# A nanobody against the strand surface of a DUF2442 domain

The nanobody covered a patch of β-strands and a neighbouring loop on a DUF2442 domain-containing protein from Bacteroidota, where hydrophobic side chains lay among charged and polar ones. All structures and binding effects described here were computed, not measured.

Target sequence: MKFTETILDDEVKPVKVVKAELLSDFKIFLIFDDSHQQIVDFYDFLRFSKHESTRKFLNPALFQNFSIVNGNLNWNDYEMCFPIWDLYIGNIVK

Starting nanobody: EVQLVESGGGLVQPGGSLRLSCAASGSLSNIIFKAWYRQAPGKGRELVAGILDSGNPVYADSVKGRFTISRDNAKNTLYLQMNSLRPEDTAVYYCAFLKLLNDYGDHYEYWGQGTLVTVSS

The two are predicted to dock like this:
């Protein structure tokens, strides 16, 4: 990830998800490696998606099978994943 | 290393209460999350409640309002007060501590052996 053209970014560190736990059918609790916490509710994202490959995760049995891969959430070998900063700030619906 | 020992499980009738304890020993620096998990027969392990390094708690929706997580840092002990118990709370309950090992995201989670809670009439 690059934000700068020059000298400002030796203090920018990548964040990684170190814990991801289901709180309810579509709500995941996250802890990042800087101890930041977030709760992300995926329901609105899933139900408003136009893509069947995304909407299939409205089945809780499919949604619950997320994992942490390379420090980020992952479903079904990258079939669904999110920019880590969207997870960090808790805003996955743009 | 970290060693965790749970206690306080048992048999209780629906509507009853239990208090679980998790005694921790060993190298307890950089523990960023302390939690109770449970595993019912034939099901996966799930988060019940956790407490962040800041002291902020998190609860699974299924236990909110009935369970209270707390800690005593002087005694290195994590607690789970379980009230209004239901048959679906029947499970082996595990204590787990998440430790950060460095500034690069390396981490390890330590687990106790579990304590059985049975809620049955």
């Amino acid at each position: 990830m690059k934000f700068t053209e020059t000298i400002l970014d030796d203090e920018v560190k990548p964040v990684k998800v170190v814990k991801a736990e289901l709180l309810s059918d579509f709500k995941i609790f996250l802890i990042f490696d800087d101890s930041h916490q977030q709760i992300v509710d995926f329901y609105d994202f899933l139900r408003f998606s136009k893509h069947e490959s995304t909407r299939k995760f409205l089945n809780p049995a499919l949604f619950q099978n997320f994992s942490i891969v390379n420090g980020n959430l992952n479903w079904n070998d990258y079939e669904m994943c999110f920019p880590i900063w969207d997870l960090y700030i808790g805003n996955i619906v743009k | 290393e970290v060693q965790l020992v749970e206690s306080g499980g048992g048999l209780v009738q629906p509507g009853g209460s239990l208090r679980l304890s998790c005694a921790a020993s060993g190298s307890l620096s950089n523990i960023i999350f302390k939690a109770w998990y449970r595993q019912a027969p034939g099901k996966g392990r799930e988060l019940v409640a956790g407490i962040l390094d800041s002291g902020n708690p998190v609860y699974a929706d299924s236990v909110k309002g009935r369970f209270t997580i707390s800690r005593d840092n002087a005694k290195n002990t994590l607690y789970l007060q379980m009230n209004s118990l239901r048959p679906e709370d029947t499970a082996v309950y595990y204590c787990a501590f998440l430790k950060l090992l460095n500034d690069y995201g390396d981490h390890y989670e330590y687990w106790g052996q579990g304590t059985l809670v049975t809620v049955s009439s």

Numbering runs sequentially along each chain, not by an antibody scheme. The target's Leu23, Phe29 and Ile31 formed a hydrophobic strip, flanked by Gln37 and by Val18, Lys19 and Glu21. Every change was made in the nanobody, and each variant was built from and compared with the best design so far, the incumbent.

## CDR2 and CDR1 along the hydrophobic strip

Leu52His replaced a CDR2 leucine that rested against the target's Ile31 and Gln37. The variant was predicted to bind far worse. No reliable binding arrangement emerged, perhaps because a rigid, polar ring fitted poorly where an aliphatic chain had been.

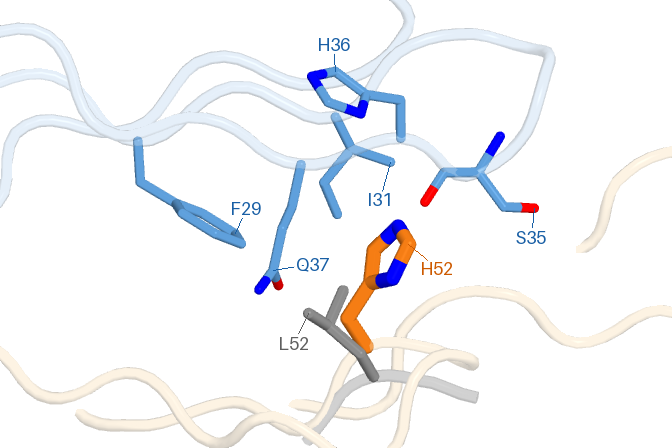
Leu52His, overlaid on the earlier pose near Phe29, Ile31 and Gln37, with the old side chain gray, the new one orange and target residues blue. Each close-up shows one of several predicted models, with close polar atoms joined by dashes; the text goes by what most predictions agree on, which may be fewer bonds.

Also in CDR2, Asn56Tyr enlarged a residue that only grazed the target's Gln37. This underperformed badly in silico. The tyrosine lay more fully against Gln37, so the contacts did not explain the loss.

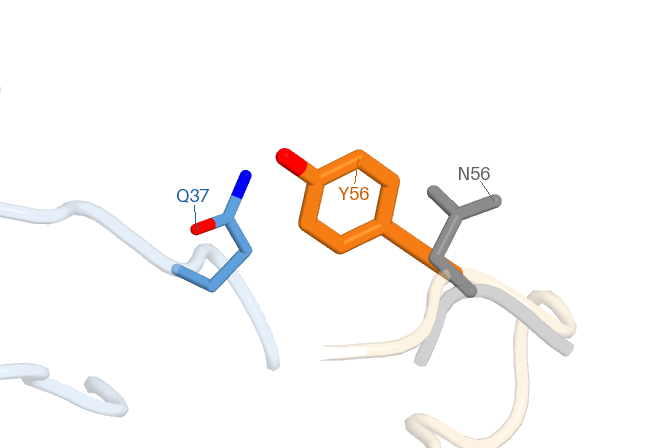
Asn56Tyr beside the target's Gln37.

Phe33Tyr added a hydroxyl to the CDR1 ring that sat on the target's Phe29 and Ile31. Predicted binding was about the same, and the change was not kept. Tyrosine retained both partners, suggesting that the ring did the work and the hydroxyl added little.

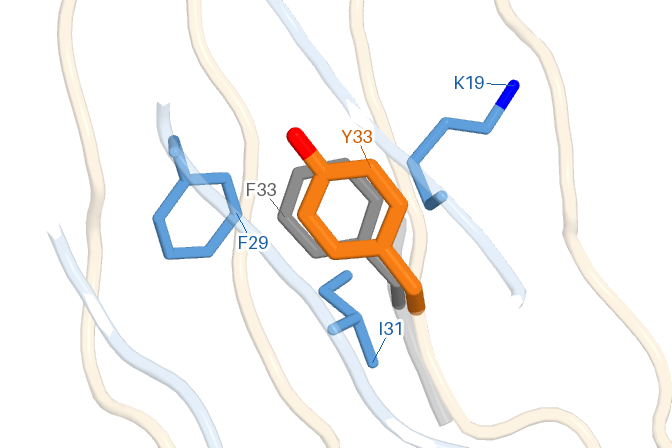
Phe33Tyr with the target's Lys19, Phe29 and Ile31.

The next variant paired Phe33Tyr with Gly105Val, at a CDR3 glycine that brushed the target's Val18 and Asp33. It was predicted to bind worse. The ring kept its partners, but valine found no lasting contact, and the nanobody's Tyr104 lost its backbone hydrogen bond to the target's Lys16. Since Phe33Tyr alone was neutral, valine was the likely cause, perhaps by restricting a loop that relied on glycine's flexibility.

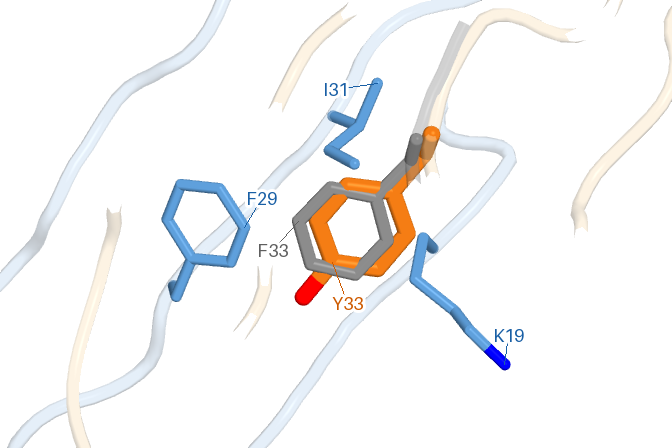
Phe33Tyr, from the double variant, near the target's Lys19, Phe29 and Ile31.

Leu52Asn, Val58Trp and Gly105Val came together, altering the leucine on the target's Ile31 and Gln37, the CDR2 valine on its Leu23 and Phe29, and the same CDR3 glycine. The combination fell far below the incumbent in silico. It had no dependable pose. Tryptophan may have crowded the strip while asparagine removed hydrophobic cover, but their effects could not be separated.

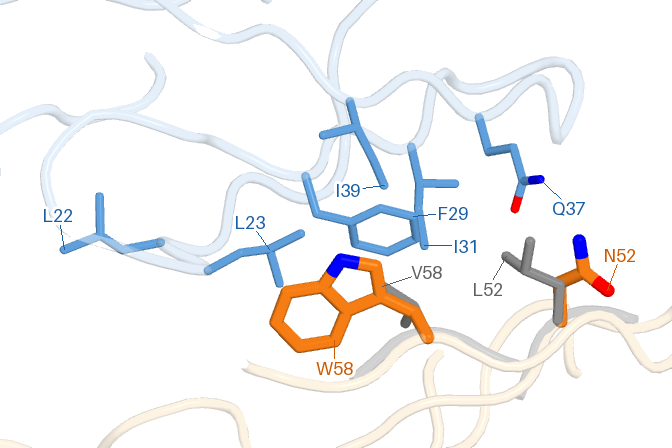
Val58Trp and Leu52Asn, overlaid on the earlier pose near the target's Leu23, Phe29, Ile31 and Gln37.

## Around the target's Val18 and Lys19

Glu109Trp removed a CDR3 carboxylate that formed a salt bridge with the target's Lys19. Binding was predicted to be much worse. The variant could not be placed with confidence, plausibly because a bulky, neutral indole could not replace the charge pairing.

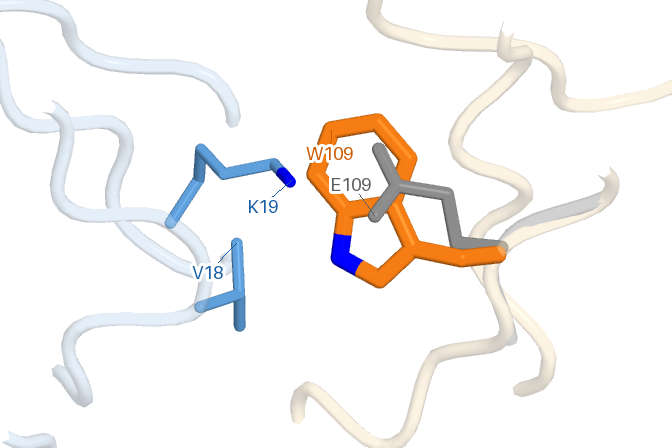
Glu109Trp, overlaid on the earlier pose beside the target's Val18 and Lys19.

In CDR1, Ile32Ser shortened a side chain in light contact with the target's Val18, Ile31 and Ser35. The variant underperformed in silico. Only a faint contact with Ser35 remained, so even loose hydrophobic cover may have been useful.

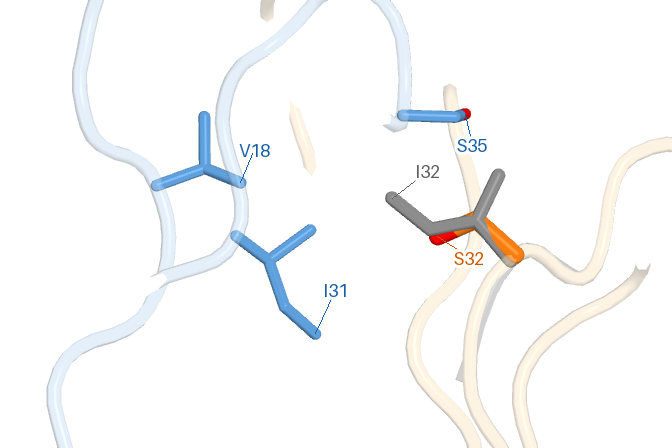
Ile32Ser near the target's Val18, Ile31 and Ser35.

Leu98Phe enlarged a CDR3 residue that just reached the target's Val18 and Lys19. It performed on a par with the incumbent in silico and was set aside. The ring pressed against both residues, but the nanobody's Tyr37 lost its hydrogen bond to Lys19 and its His107 left Val18. Gains and losses apparently cancelled.

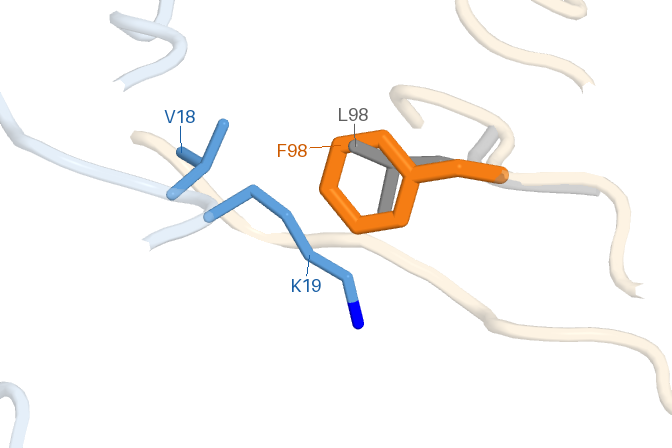
Leu98Phe with the target's Val18 and Lys19.

Leu52Thr and His107Trp jointly changed the leucine on the target's Ile31 and Gln37 and a CDR3 histidine on its Val18. The pair was predicted to bind better and became the incumbent. Threonine gave up Ile31 but lay against Gln37 and hydrogen-bonded to it, while tryptophan stayed on Val18. Either the new bond or the broader ring could have helped; neither change was tested alone.

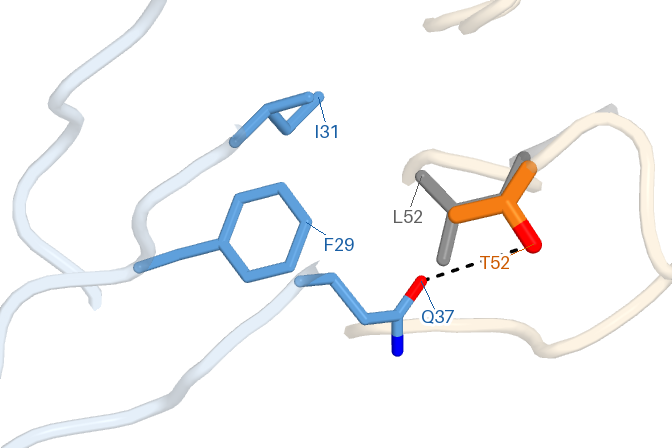
Leu52Thr near the target's Phe29, Ile31 and Gln37.

Glu109Asp shortened the acid paired with the target's Lys19. The prediction was essentially unchanged, so glutamate stayed. Aspartate preserved the salt bridge, implying that charge mattered more than reach.

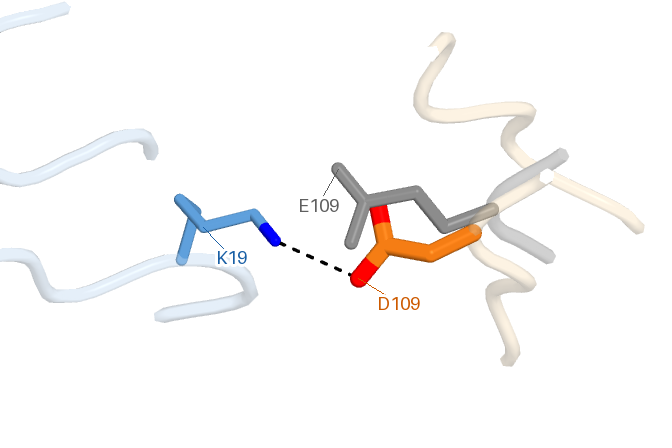
Glu109Asp beside the target's Lys19.

## CDR2 and CDR3 across the strands and adjoining loop

Thr52Tyr and Leu98Tyr replaced the threonine bonded to the target's Gln37 and a leucine that now lay against its Lys19. This variant was predicted to bind far worse. No convincing pose was found. Position 98 had accepted a ring earlier and position 52 had not, which cast suspicion on Tyr52 without isolating it.

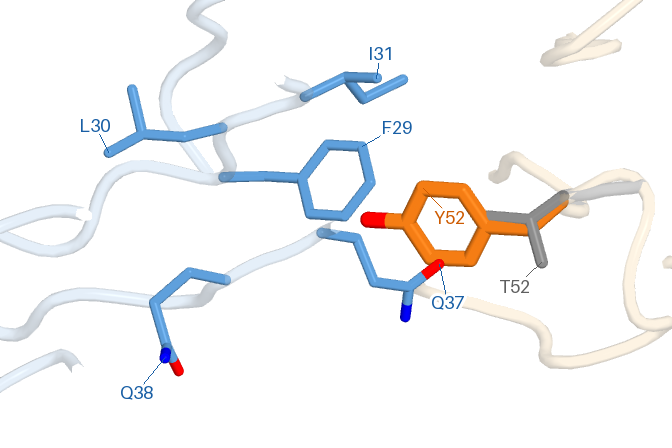
Thr52Tyr, overlaid on the earlier pose near the target's Phe29, Ile31 and Gln37.

Tyr59Asn altered a CDR2 residue with only a glancing contact to the target's Leu23. It underperformed by a wide margin in silico. Asparagine made the same marginal contact, leaving the result unexplained at the interface; the tyrosine may have supported the nanobody's own structure.

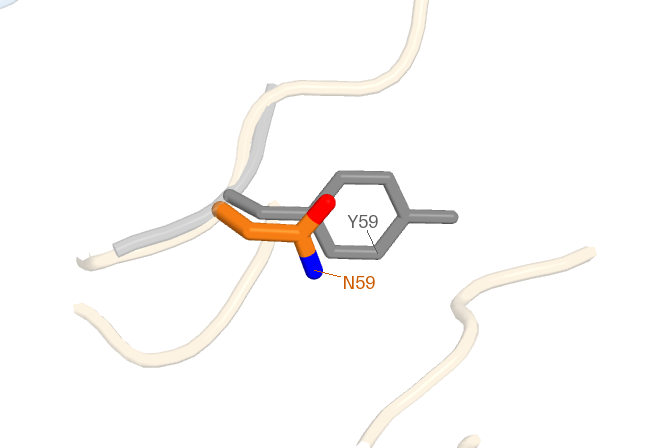
Tyr59Asn, with no target residue close enough to be drawn.

In CDR3, Leu100Thr trimmed a side chain that leaned on the target's Asp33. Predicted binding held about level, and leucine was retained. Threonine made no persistent contact, so the leucine's touch on this acidic loop residue had probably been worth little.

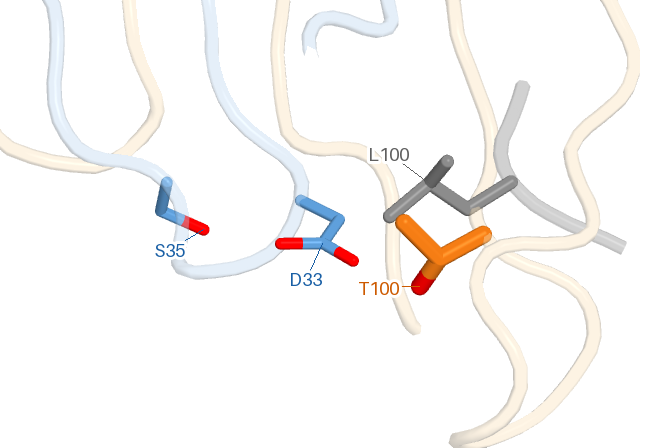
Leu100Thr near the target's Asp33 and Ser35.

Val58Met lengthened the residue seated on the target's Leu23 and Phe29. The variant was predicted to bind much worse. Methionine kept Phe29 but lost Leu23, and the nanobody's Thr52 no longer hydrogen-bonded to the target's Gln37. The longer chain may have displaced CDR2 from a site suited to compact valine.

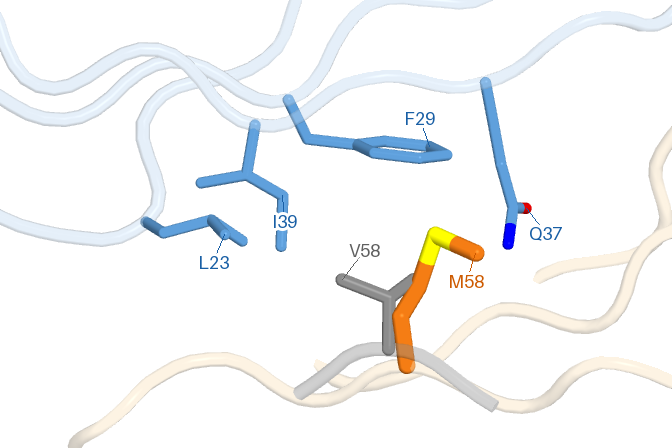
Val58Met with the target's Leu23, Phe29, Gln37 and Ile39.

Thr52Met exchanged the threonine that touched and hydrogen-bonded to the target's Gln37. It outperformed the incumbent in silico and was carried forward. Methionine lost the bond but spanned the target's Ile31 and Gln37, as leucine once had. Hydrophobic contact from a flexible chain seemingly outweighed the polar interaction.

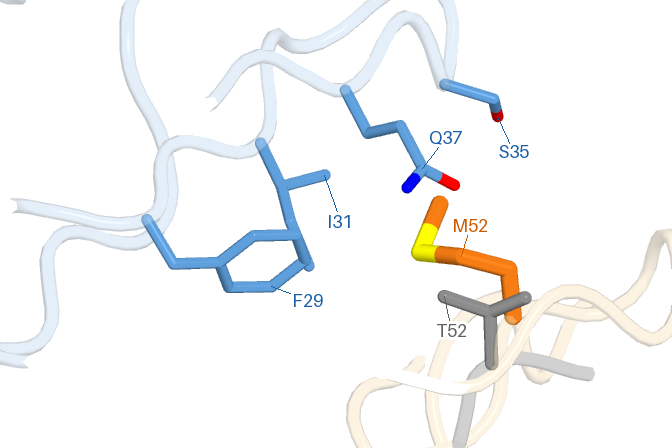
Thr52Met near the target's Phe29, Ile31 and Gln37.

Asp53Ser, Leu100Asn and Glu109Asp were then combined. Asp53 in CDR2 had no stable target contact, Leu100 by now only skimmed the target's Asp33 and Ser35, and Glu109 paired with its Lys19. Predicted to bind better, this variant became the incumbent with all three changes. Neither Ser53 nor Asn100 held on to the target, Asp109 kept the salt bridge, and the nanobody's Trp107 gained contact with the target's Asp33. CDR3 may have settled differently, but no single change could be credited.

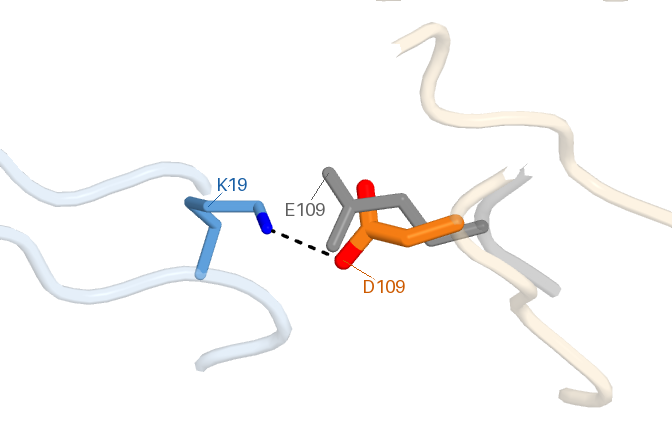
Glu109Asp, from the triple variant, with the target's Lys19.

## The aromatic contacts and their neighbours

Phe33Met and Asp109Ala removed both the ring on the target's Phe29 and Ile31 and the acid facing its Lys19. The variant underperformed severely in silico. Its pose was uncertain, consistent with the earlier removal of charge at 109, although losing the ring may also have contributed.

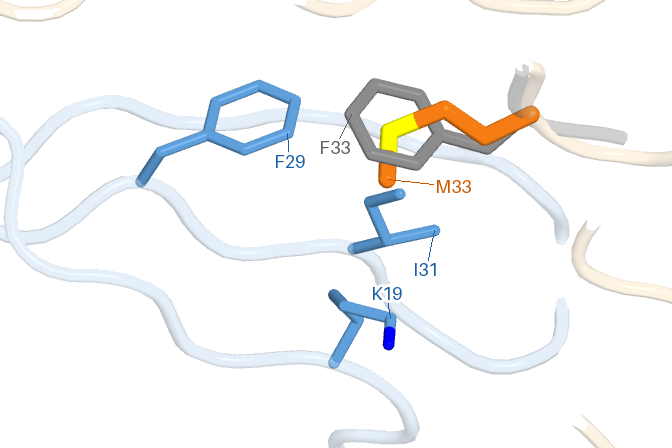
Phe33Met, overlaid on the earlier pose near the target's Lys19, Phe29 and Ile31.

Met52Leu and Trp107Glu changed the methionine across the target's Ile31 and Gln37 and the tryptophan on its Val18 and Asp33. Far worse binding was predicted. Leucine kept both partners, whereas glutamate retained only Val18. In the nanobody's framework, Asp61 gained contact with the target's Leu23 and Tyr37 lost its hydrogen bond to the target's Lys19. An acid replacing a broad ring near the target's Asp33 was the likelier culprit, though this was not tested separately.

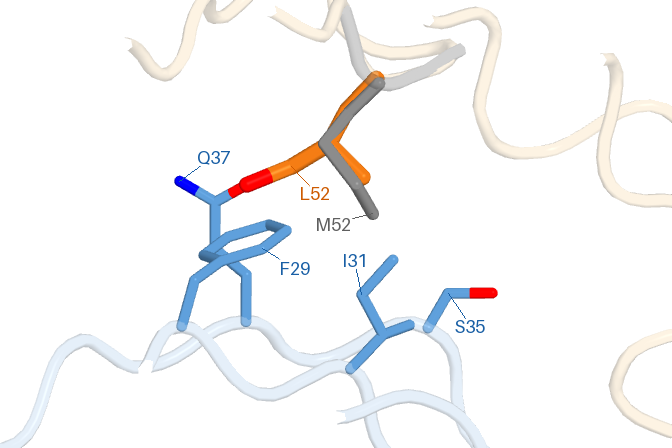
Met52Leu near the target's Phe29, Ile31 and Gln37.

Phe33Ile, Val58Thr and Leu98Ile altered the ring on the target's Phe29 and Ile31, the valine on its Leu23 and Phe29, and the leucine on its Lys19. Together they were predicted to bind far worse. No trustworthy pose remained. Losing an aromatic face and adding a hydroxyl could both have weakened the fit to the strip, but blame could not be assigned.

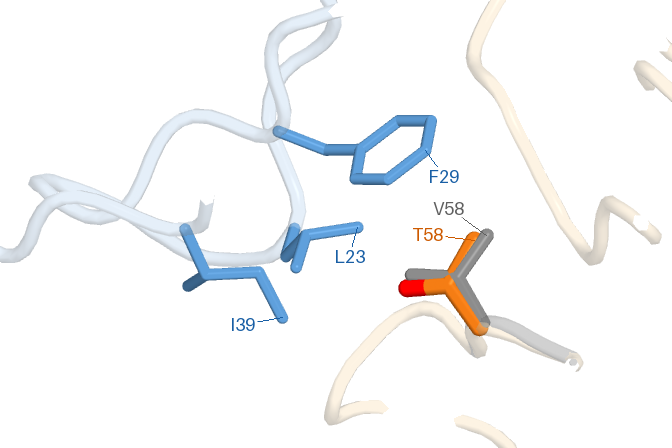
Val58Thr, overlaid on the earlier pose near the target's Leu23, Phe29 and Ile39.

## The whole interface

The best design carried Leu52Met, Asp53Ser, Leu100Asn, His107Trp and Glu109Asp. It had a confidently modelled interface and was predicted to bind far better than the starting nanobody.

Its sequence: EVQLVESGGGLVQPGGSLRLSCAASGSLSNIIFKAWYRQAPGKGRELVAGIMSSGNPVYADSVKGRFTISRDNAKNTLYLQMNSLRPEDTAVYYCAFLKNLNDYGDWYDYWGQGTLVTVSS

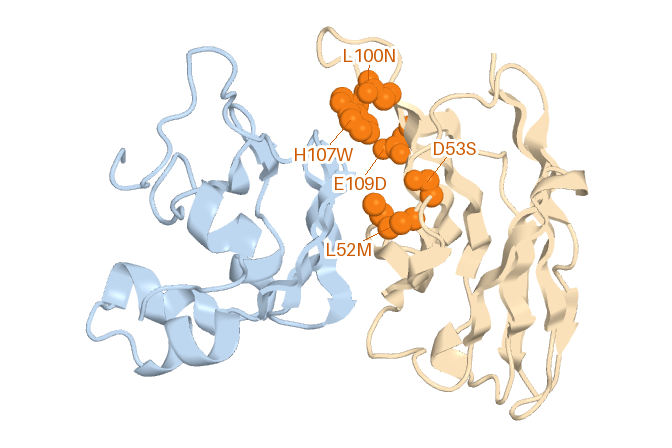
The final complex, with the target pale blue, the nanobody pale orange and side chains that differ from the start as orange spheres.

The predictions favored hydrophobic cover fitted to the target's strip: an aromatic ring at nanobody position 33 over Phe29 and Ile31, compact valine at 58 on Leu23 and Phe29, and flexible methionine at 52 across Ile31 and Gln37. For the target's Lys19 they favored an acid of either length at 109, with Leu98 alongside. Tryptophan at 107 covered the target's Val18 and Asp33, though its benefit was never isolated.

Unchanged framework residues completed the modelled interface. The nanobody's Tyr37 hydrogen-bonded to the target's Lys19 and Glu21, its Leu47 rested on Glu21, and its Asp61 made a backbone hydrogen bond with the target's Leu23, a hydrogen bond with Ser24 and a salt bridge with Lys27.

The predictions disfavored rings at nanobody position 52, longer side chains at 58, loss of the charge at 109 and, less certainly, an acid at 107. They also favored leaving Ile32, Asn56, Tyr59 and Gly105 alone, however lightly these touched the target.